A minibinder against an Arthrobacter helicase-associated domain protein

Our starting design is a 70-residue minibinder that lays two helices and their connecting loop against a helicase-associated domain-containing protein from Arthrobacter.

The target sequence: MNTANQPLDPVNGTSEDSEHEPEDDVLSRIEPPTVEWLKRLAELKAFLVVHDRFPSRNGPERGEQSVNAWLSQQRHAFMEHRLTWNQAAAMGVLGDWITTDLEFTNDTHWRQRLDELVEFHKEHSRLPNRRHCKSHEEDVLGVWLQTQVSQRNRGLMPQWRLDAMNEVFPGWSEPRLV

The starting binder: MSRRSRRSIRAERRIRGIVLAFRYMAEDARDNGPPPAARALVERALRRIVEENPELLPVLRRILREELGR

Here is the predicted structure of the unmutated complex.
């Protein structure tokens, strides 16, 4: 396969069948970042200081698209566990760099969606279902709920959101129906 | 919900980012846990945040407990 979606090939990728001893693997994960990588990180830090937000793909500022392209590469590496631990730590110090820089603006909207979900459940005694959508409202809430499940499964949901969902609907995201 | 100051929100986002990095290391380390150098880096970063924002110490402790399973 030619794209990023490799099969579940970590079949034995997690095995000790690596080409190196376990000690070599640990050292590679804690080695300091290269000077070149640190220069790119410094460019991102400078952007954050000036603009108080993470860069966007089509952002209007000079150099923003280049810094965003590098940031996107780091996000991909993070999701594929290709960053060293020092790199992951350095990125984490910047803030929640995995989510959007609009987190503060989105919190109010997120809470409103949760309130709408609670009202839906109170009225219908069930969660919204996209297969049997009876209204635009139900479709919107169903899509929103699916997004929350996806973010939880990928470890991208902030804990306060997870806590809020669990308080209202224990088990809302259990994938294995146990 | 009341609005929070930008400084407080930035500091909490930094805590989340650092804890996410620690979870990343823990997932990669399997049964052995993160090595001392990586743990020290995380601890140093969190210490700086608490020194700059002492009122967030309870938030830090809660986030650590919730994200790491105690």
């Amino acid at each position: 396969m030619n794209t990023a979606n490799q099969p579940l090939d970590p079949v034995n990728g997690t095995s000790e069948d690596s080409e190196h001893e376990p000690e070599d693997d640990v050292l590679s994960r804690i080695e300091p970042p290269t000077v070149e990588w640190l220069k790119r990180l410094a460019e991102l830090k400078a952007f954050l200081v000036v603009h108080d937000r993470f860069p966007s793909r089509n952002g209007p500022e000079r150099g923003e698209q280049s810094v965003n392209a590098w940031l996107s590469q780091q996000r991909h590496a993070f999701m594929e566990h290709r960053l060293t631990w020092n790199q992951a730590a350095a990125m984490g110090v910047l803030g929640d760099w995995i989510t959007t820089d609009l987190e503060f603006t989105n919190d109010t909207h997120w809470r409103q969606r949760l309130d709408e979900l609670v009202e839906f459940h109170k009225e219908h005694s069930r969660l919204p279902n996209r297969r049997h959508c009876k209204s635009h409202e139900e479709d919107v809430l169903g899509v929103w709920l699916q997004t929350q499940v996806s973010q939880r499964n990928r470890g991208l949901m902030p804990q306060w959101r997870l806590d809020a969902m669990n308080e209202v609907f224990p088990g809302w995201s259990e994938p294995r129906l146990v | 919900m009341s609005r929070r100051s930008r400084r407080s929100i930035r500091a909490e986002r930094r805590i989340r980012g650092i804890v996410l990095a620690f979870r990343y290391m823990a997932e990669d380390a399997r049964d052995n846990g993160p090595p001392p150098a990586a743990r020290a880096l995380v601890e140093r970063a969190l210490r700086r945040i608490v020194e700059e924002n002492p009122e967030l110490l309870p938030v830090l402790r809660r986030i650590l407990r919730e994200e790491l399973g105690r």

On the binder's first helix, Tyr24 sits among target Phe78, His81, Leu83, Trp85 and Ala88. Binder Met25, Asp28, Ala29, Pro35 and Ala38 gather around that same tryptophan, while binder Ile18 and Leu41 rest on target Val93 and Ala89, respectively. All structures and binding effects here are computed, not measured. Each mutant carries swaps in the binder and is compared with the reference, the best design so far.

1. Tyr24 hydrogen-bonds to the backbone of target Arg82 and Leu83, Pro34 grazes target Trp85, and Leu41 meets target Ala89. Would Tyr24 to Phe, Pro34 to Leu and Leu41 to Met make binding worse or better? Far worse, by prediction, with no reliable pose. Losing the tyrosine hydroxyl may cost those backbone bonds, though the other swaps could contribute.

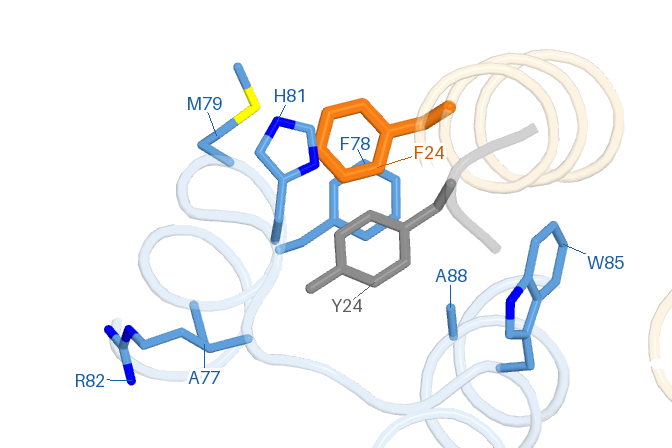
Tyr24 to Phe, with the old side chain gray, the new one orange, and target residues including Phe78, His81 and Trp85 blue. Throughout, dashed lines are the polar contacts of just the one model drawn; the text counts only contacts that most of the models share.

2. Phe22 has no steady target contact, while Pro35 nestles against target Val26, Ile30 and Trp85. Do Phe22 to Arg and Pro35 to Asp enhance binding? No, predicted binding falls sharply. A carboxylate probably suits that greasy patch poorly, since burying it means shedding water.

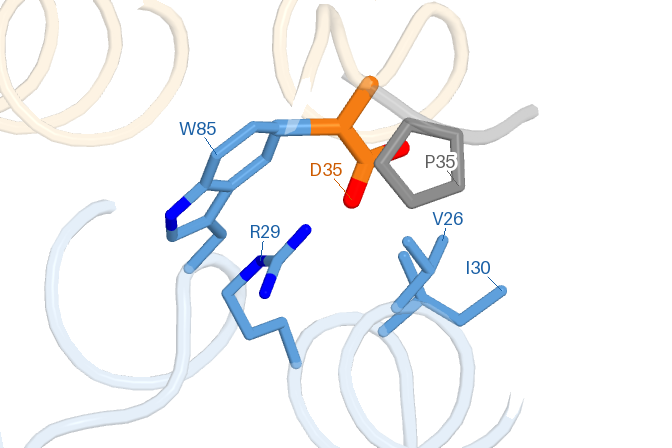
Pro35 to Asp beside target Val26, Arg29, Ile30 and Trp85.

3. Loop residues Ser5 and Asp31 make no lasting contact. With Ser5 to Ala and Asp31 to Gly, does the binder hold on any differently? Yes, it is predicted to lose hold, and its placement becomes uncertain. The contacts do not explain why.

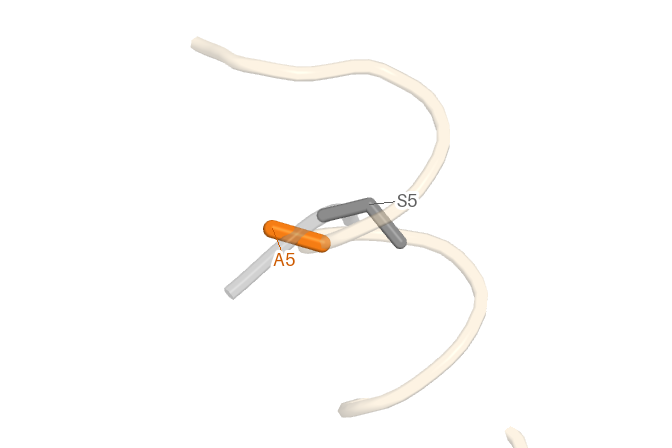
Ser5 to Ala, overlaid on the reference pose, with no target residue nearby.

4. Arg14 brushes target residues Gly92 through Gly95, Arg16 has no steady partner, and Tyr24 fills its aromatic niche. Should the combination of Arg14 to His, Arg16 to Phe and Tyr24 to Ser be avoided? Yes, modelled binding drops steeply. One likely cause is that serine lacks both the ring for packing and the reach for tyrosine's hydrogen bonds.

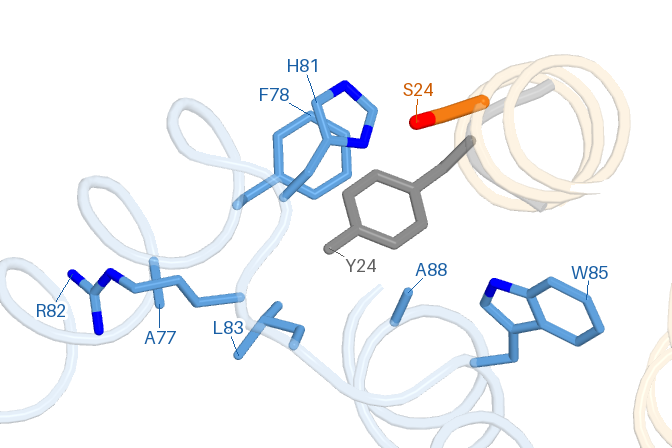
Tyr24 to Ser, overlaid on the reference pose near target Phe78, His81 and Trp85.

5. Pro35 lies on the target's hydrophobic patch, whereas Pro36 makes no steady contact. With Pro35 to Asp and Pro36 to Ala, is affinity gained or lost? Predicted affinity is lost, and no clear pose emerges. Aspartate is again the suspect, though it has not been tried alone.

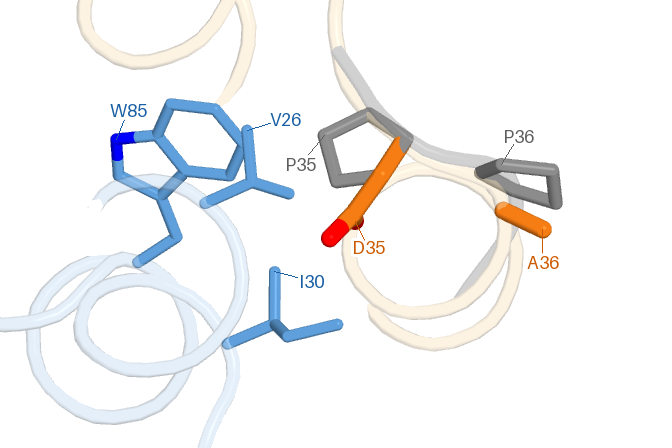
Pro35 to Asp and Pro36 to Ala, overlaid near target Val26, Ile30 and Trp85.

6. Ile9 has no regular partner, and Ala37 only skims target Ile30. Would Ile9 to Val and Ala37 to Arg make this a better binder or a worse one? Much worse, the prediction says. A long, charged arginine may sit badly beside that isoleucine, but such slim contacts explain little.

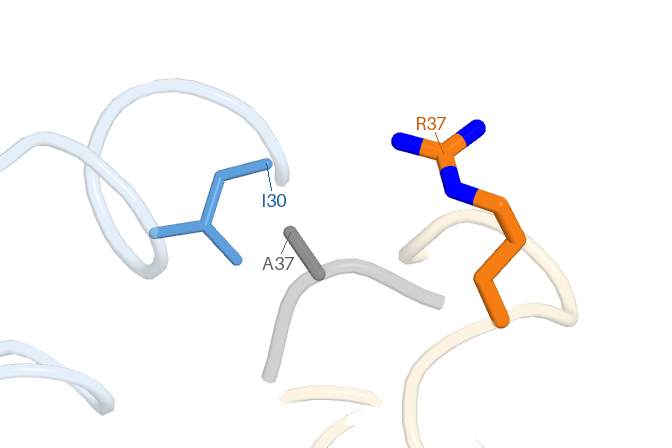
Ala37 to Arg, overlaid near target Ile30.

7. Pro35 and Ala38 both lean on target Trp85. Do Pro35 to Asp and Ala38 to Pro enhance binding? No, computed binding is greatly reduced. With no dependable pose to inspect, we can only infer that the charge at position 35 is again unwelcome.

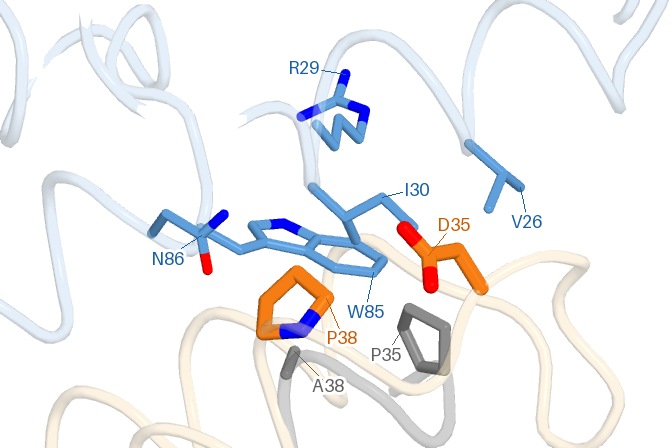
Pro35 to Asp and Ala38 to Pro, overlaid near target Ile30, Trp85 and Asn86.

8. Arg13 shares a backbone hydrogen bond with target Asp96; Glu66 and Glu67, on the third helix, have no steady contacts. Do Arg13 to Ile, Glu66 to Lys and Glu67 to Arg change the binder's hold? Yes, it is expected to weaken severely. A backbone bond needs no particular side chain, so the cause is unclear, though added positive charge might matter.

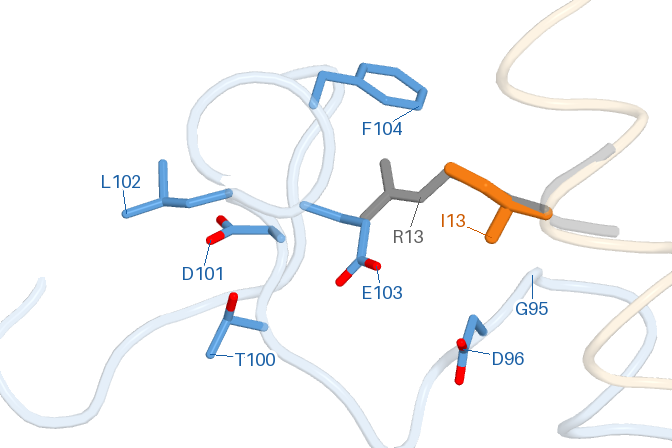
Arg13 to Ile, overlaid near target Gly95, Asp96 and Asp101.

9. Asp28 forms a salt bridge with target Arg29 and both touches and hydrogen-bonds to target Trp85; Gly33 and Val42 lack steady contacts. Should we avoid Asp28 to Thr, Gly33 to Pro and Val42 to Leu? No, together they greatly boost predicted binding, and this mutant becomes the reference. In a shifted pose, Thr28 keeps the hydrogen bond and lies against target Arg29 and His81, Pro33 grazes target Trp85, and Leu42 reaches target Ala89. Binder Ile18 gains a backbone bond to target Gly92 and binder Ala45 meets target Val93, although binder Ala21 leaves target Ala88 and binder Arg16 nears the like-charged target Arg111. Broader packing plausibly outweighs the lost salt bridge, but no single swap can take the credit.

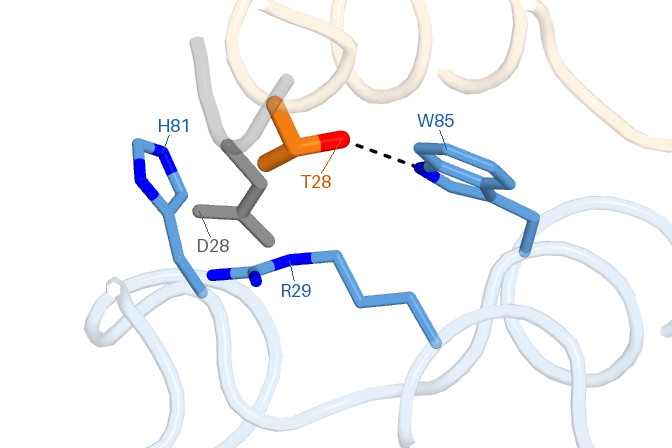
Asp28 to Thr beside target Arg29, His81 and Trp85.

10. Met25 presses on target Trp85, Thr28 hydrogen-bonds to it, and Arg62 lies near target Arg111. Do Met25 to Leu, Thr28 to Ile and Arg62 to Met gain or lose affinity? They lose a great deal of predicted affinity. Isoleucine branches like threonine but has no hydroxyl, so the missing hydrogen bond may be partly responsible.

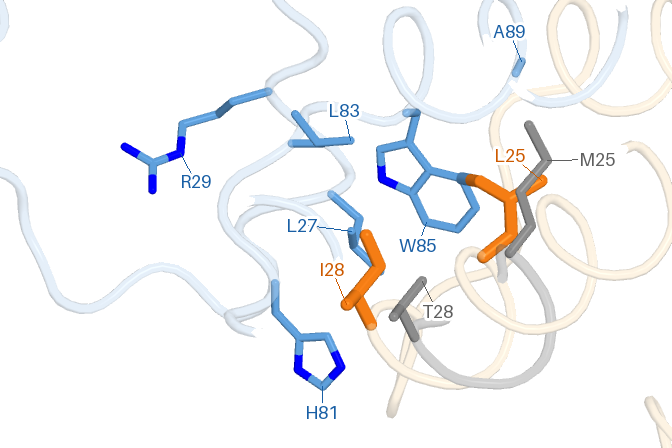
Thr28 to Ile and Met25 to Leu near target Arg29, His81 and Trp85.

11. Leu20 touches target Ile98, and Ala38 touches target Trp85 and Asn86. Would Leu20 to Phe and Ala38 to Gln make binding worse or better? Worse, as modelled. Phe20 contacts target Asp96 and Ile98, and Gln38 trades its packing for a hydrogen bond to target Asn86. Binder Leu41 and Ala45 lose target Ala89 and Val93, suggesting that added bulk eases the second helix away.

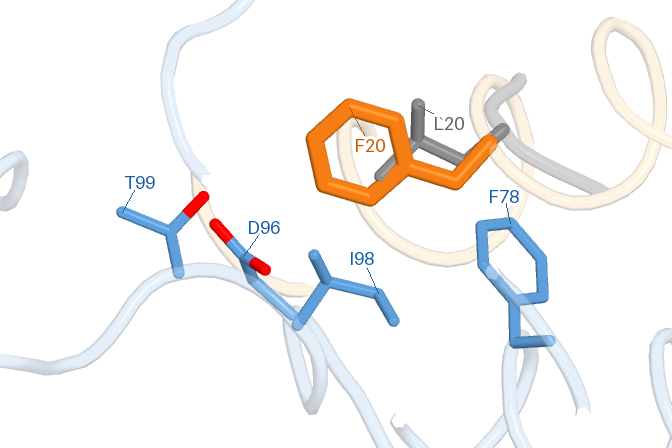
Leu20 to Phe beside target Phe78, Asp96 and Ile98.

12. Arg16 rests on target Asp96 near target Arg111, Pro35 on target Trp85, and Leu42 on target Ala89. Do Arg16 to Asn, Pro35 to Met and Leu42 to Trp enhance binding? No, predicted binding is far weaker, with no settled pose. Tryptophan may crowd the interface, and methionine may loosen the loop.

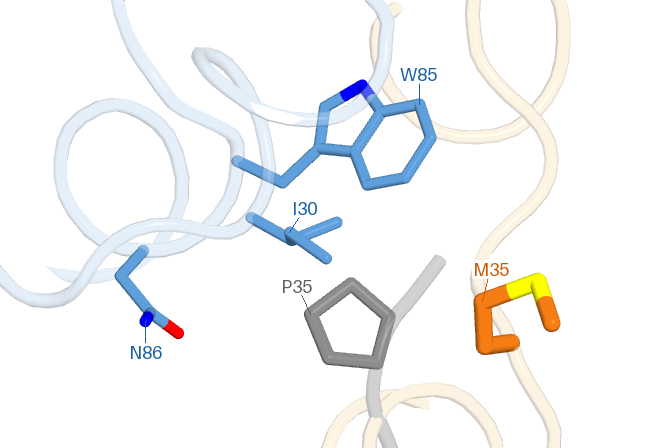
Pro35 to Met, overlaid near target Ile30, Trp85 and Asn86.

13. Gly17 skims target Gly92, Gly95 and Asp96, Leu20 meets target Ile98, and Tyr24 bonds to the target backbone from His81 through Leu83. With Gly17 to Arg, Leu20 to Phe and Tyr24 to Phe, is the hold any different? Yes, it is computed to be much poorer. The missing hydroxyl is again a candidate, and arginine may not fit where glycine does.

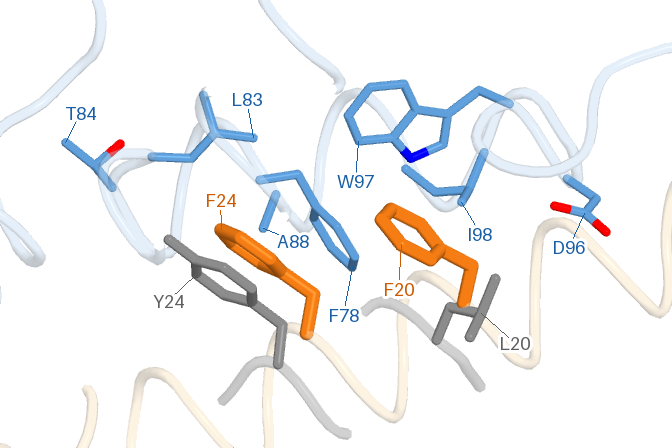
Tyr24 to Phe and Leu20 to Phe, overlaid near target Phe78, Leu83 and Ile98.

14. Pro36 still has no steady partner, and Ala38 sits against target Trp85 and Asn86. Should Pro36 to Ala with Ala38 to Pro be avoided? No, predicted binding improves, making this the reference. Pro38 keeps both contacts and Ala36 adds none. Proline is often tolerated at a helix's start, and its compact ring may fit snugly here. Each swap has also accompanied Pro35 to Asp, which deepens our suspicion of that aspartate.

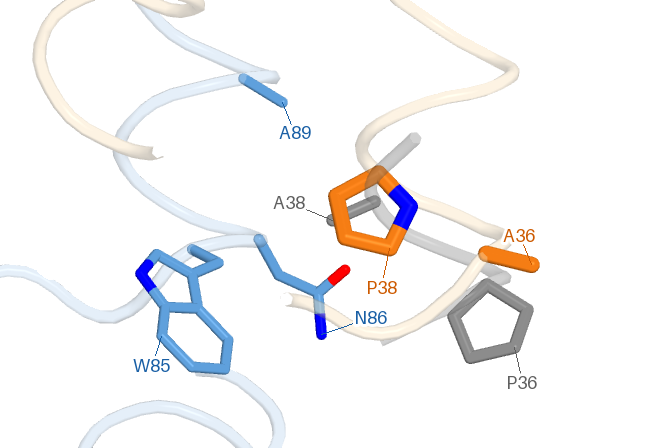
Ala38 to Pro and Pro36 to Ala near target Trp85, Asn86 and Ala89.

15. Ile18 engages target Gly92 and Val93; Thr28 meets target Arg29, His81 and Trp85; Pro35 covers target Ile30 and Trp85. Can you tell whether Ile18 to Gln, Thr28 to Glu and Pro35 to Asp gain or lose affinity? Predicted affinity falls heavily. Putting strongly polar groups at these packing positions probably spoils the fit.

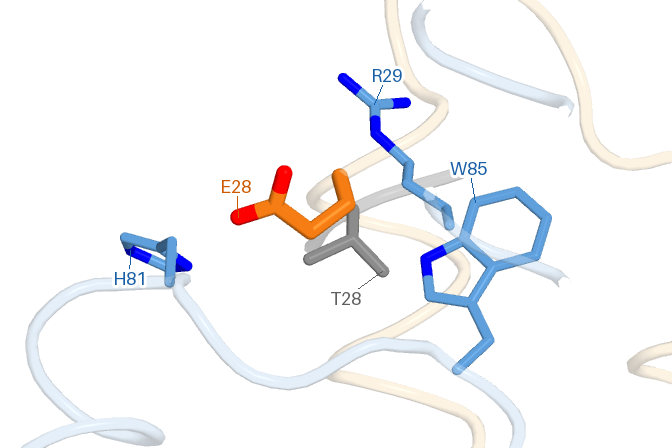
Thr28 to Glu beside target Arg29, His81 and Trp85.

16. Asp31 has no steady contact, while Pro34 now rests on target Trp85. Would Asp31 to Gly and Pro34 to Val make binding worse or better? Better, by prediction, and both swaps are kept. Val34 stays on the tryptophan as the pose shifts; binder Tyr24 gains a hydrogen bond to target Arg29, and binder Arg13 loses a salt bridge to target Asp101. A suppler loop may help, though mutant 3 shows that Gly31 guarantees nothing.

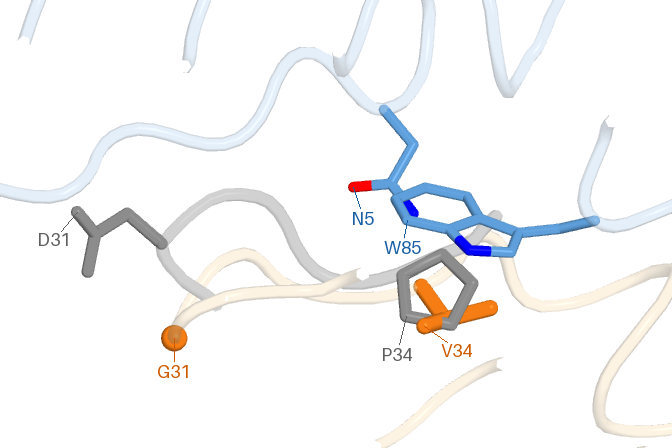
Pro34 to Val and Asp31 to Gly near target Asn5 and Trp85, with the old binder laid onto the new pose.

Mutant 16 is the best design, predicted to bind far better than the start. It carries Asp28 to Thr, Asp31 to Gly, Gly33 to Pro, Pro34 to Val, Pro36 to Ala, Ala38 to Pro and Val42 to Leu.

Its sequence: MSRRSRRSIRAERRIRGIVLAFRYMAETARGNPVPAAPRALLERALRRIVEENPELLPVLRRILREELGR

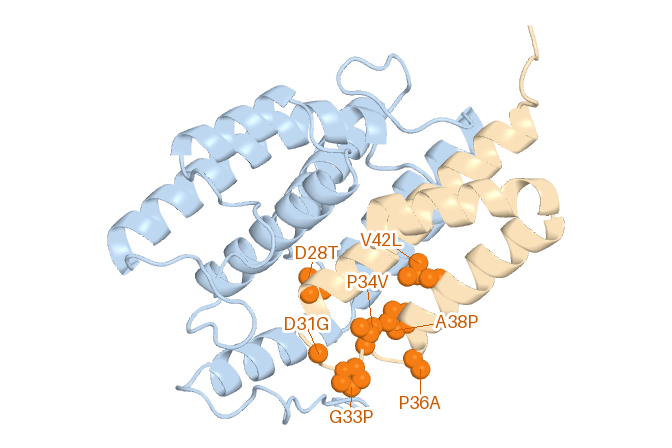
The final complex, with the target pale blue, the binder pale orange, and side chains that differ from the start as orange spheres.

So what does this target want? The predictions favor surrounding its Trp85 with nonpolar side chains, here binder Met25, Val34, Pro35 and Pro38, plus a small hydrogen-bonding residue such as Thr28. They favor tyrosine at binder position 24, with a ring for packing and a hydroxyl for the target backbone. They also favor covering target Ala89 and Val93 with aliphatic residues, here binder Ile18, Leu41, Leu42 and Ala45, while binder Arg10 keeps a salt bridge to target Asp52. Because the swaps come in groups, the warnings are inferences: avoid charge at binder position 35, losing the hydroxyl at 24 or 28, and oversized side chains at 17, 37, 38 or 42.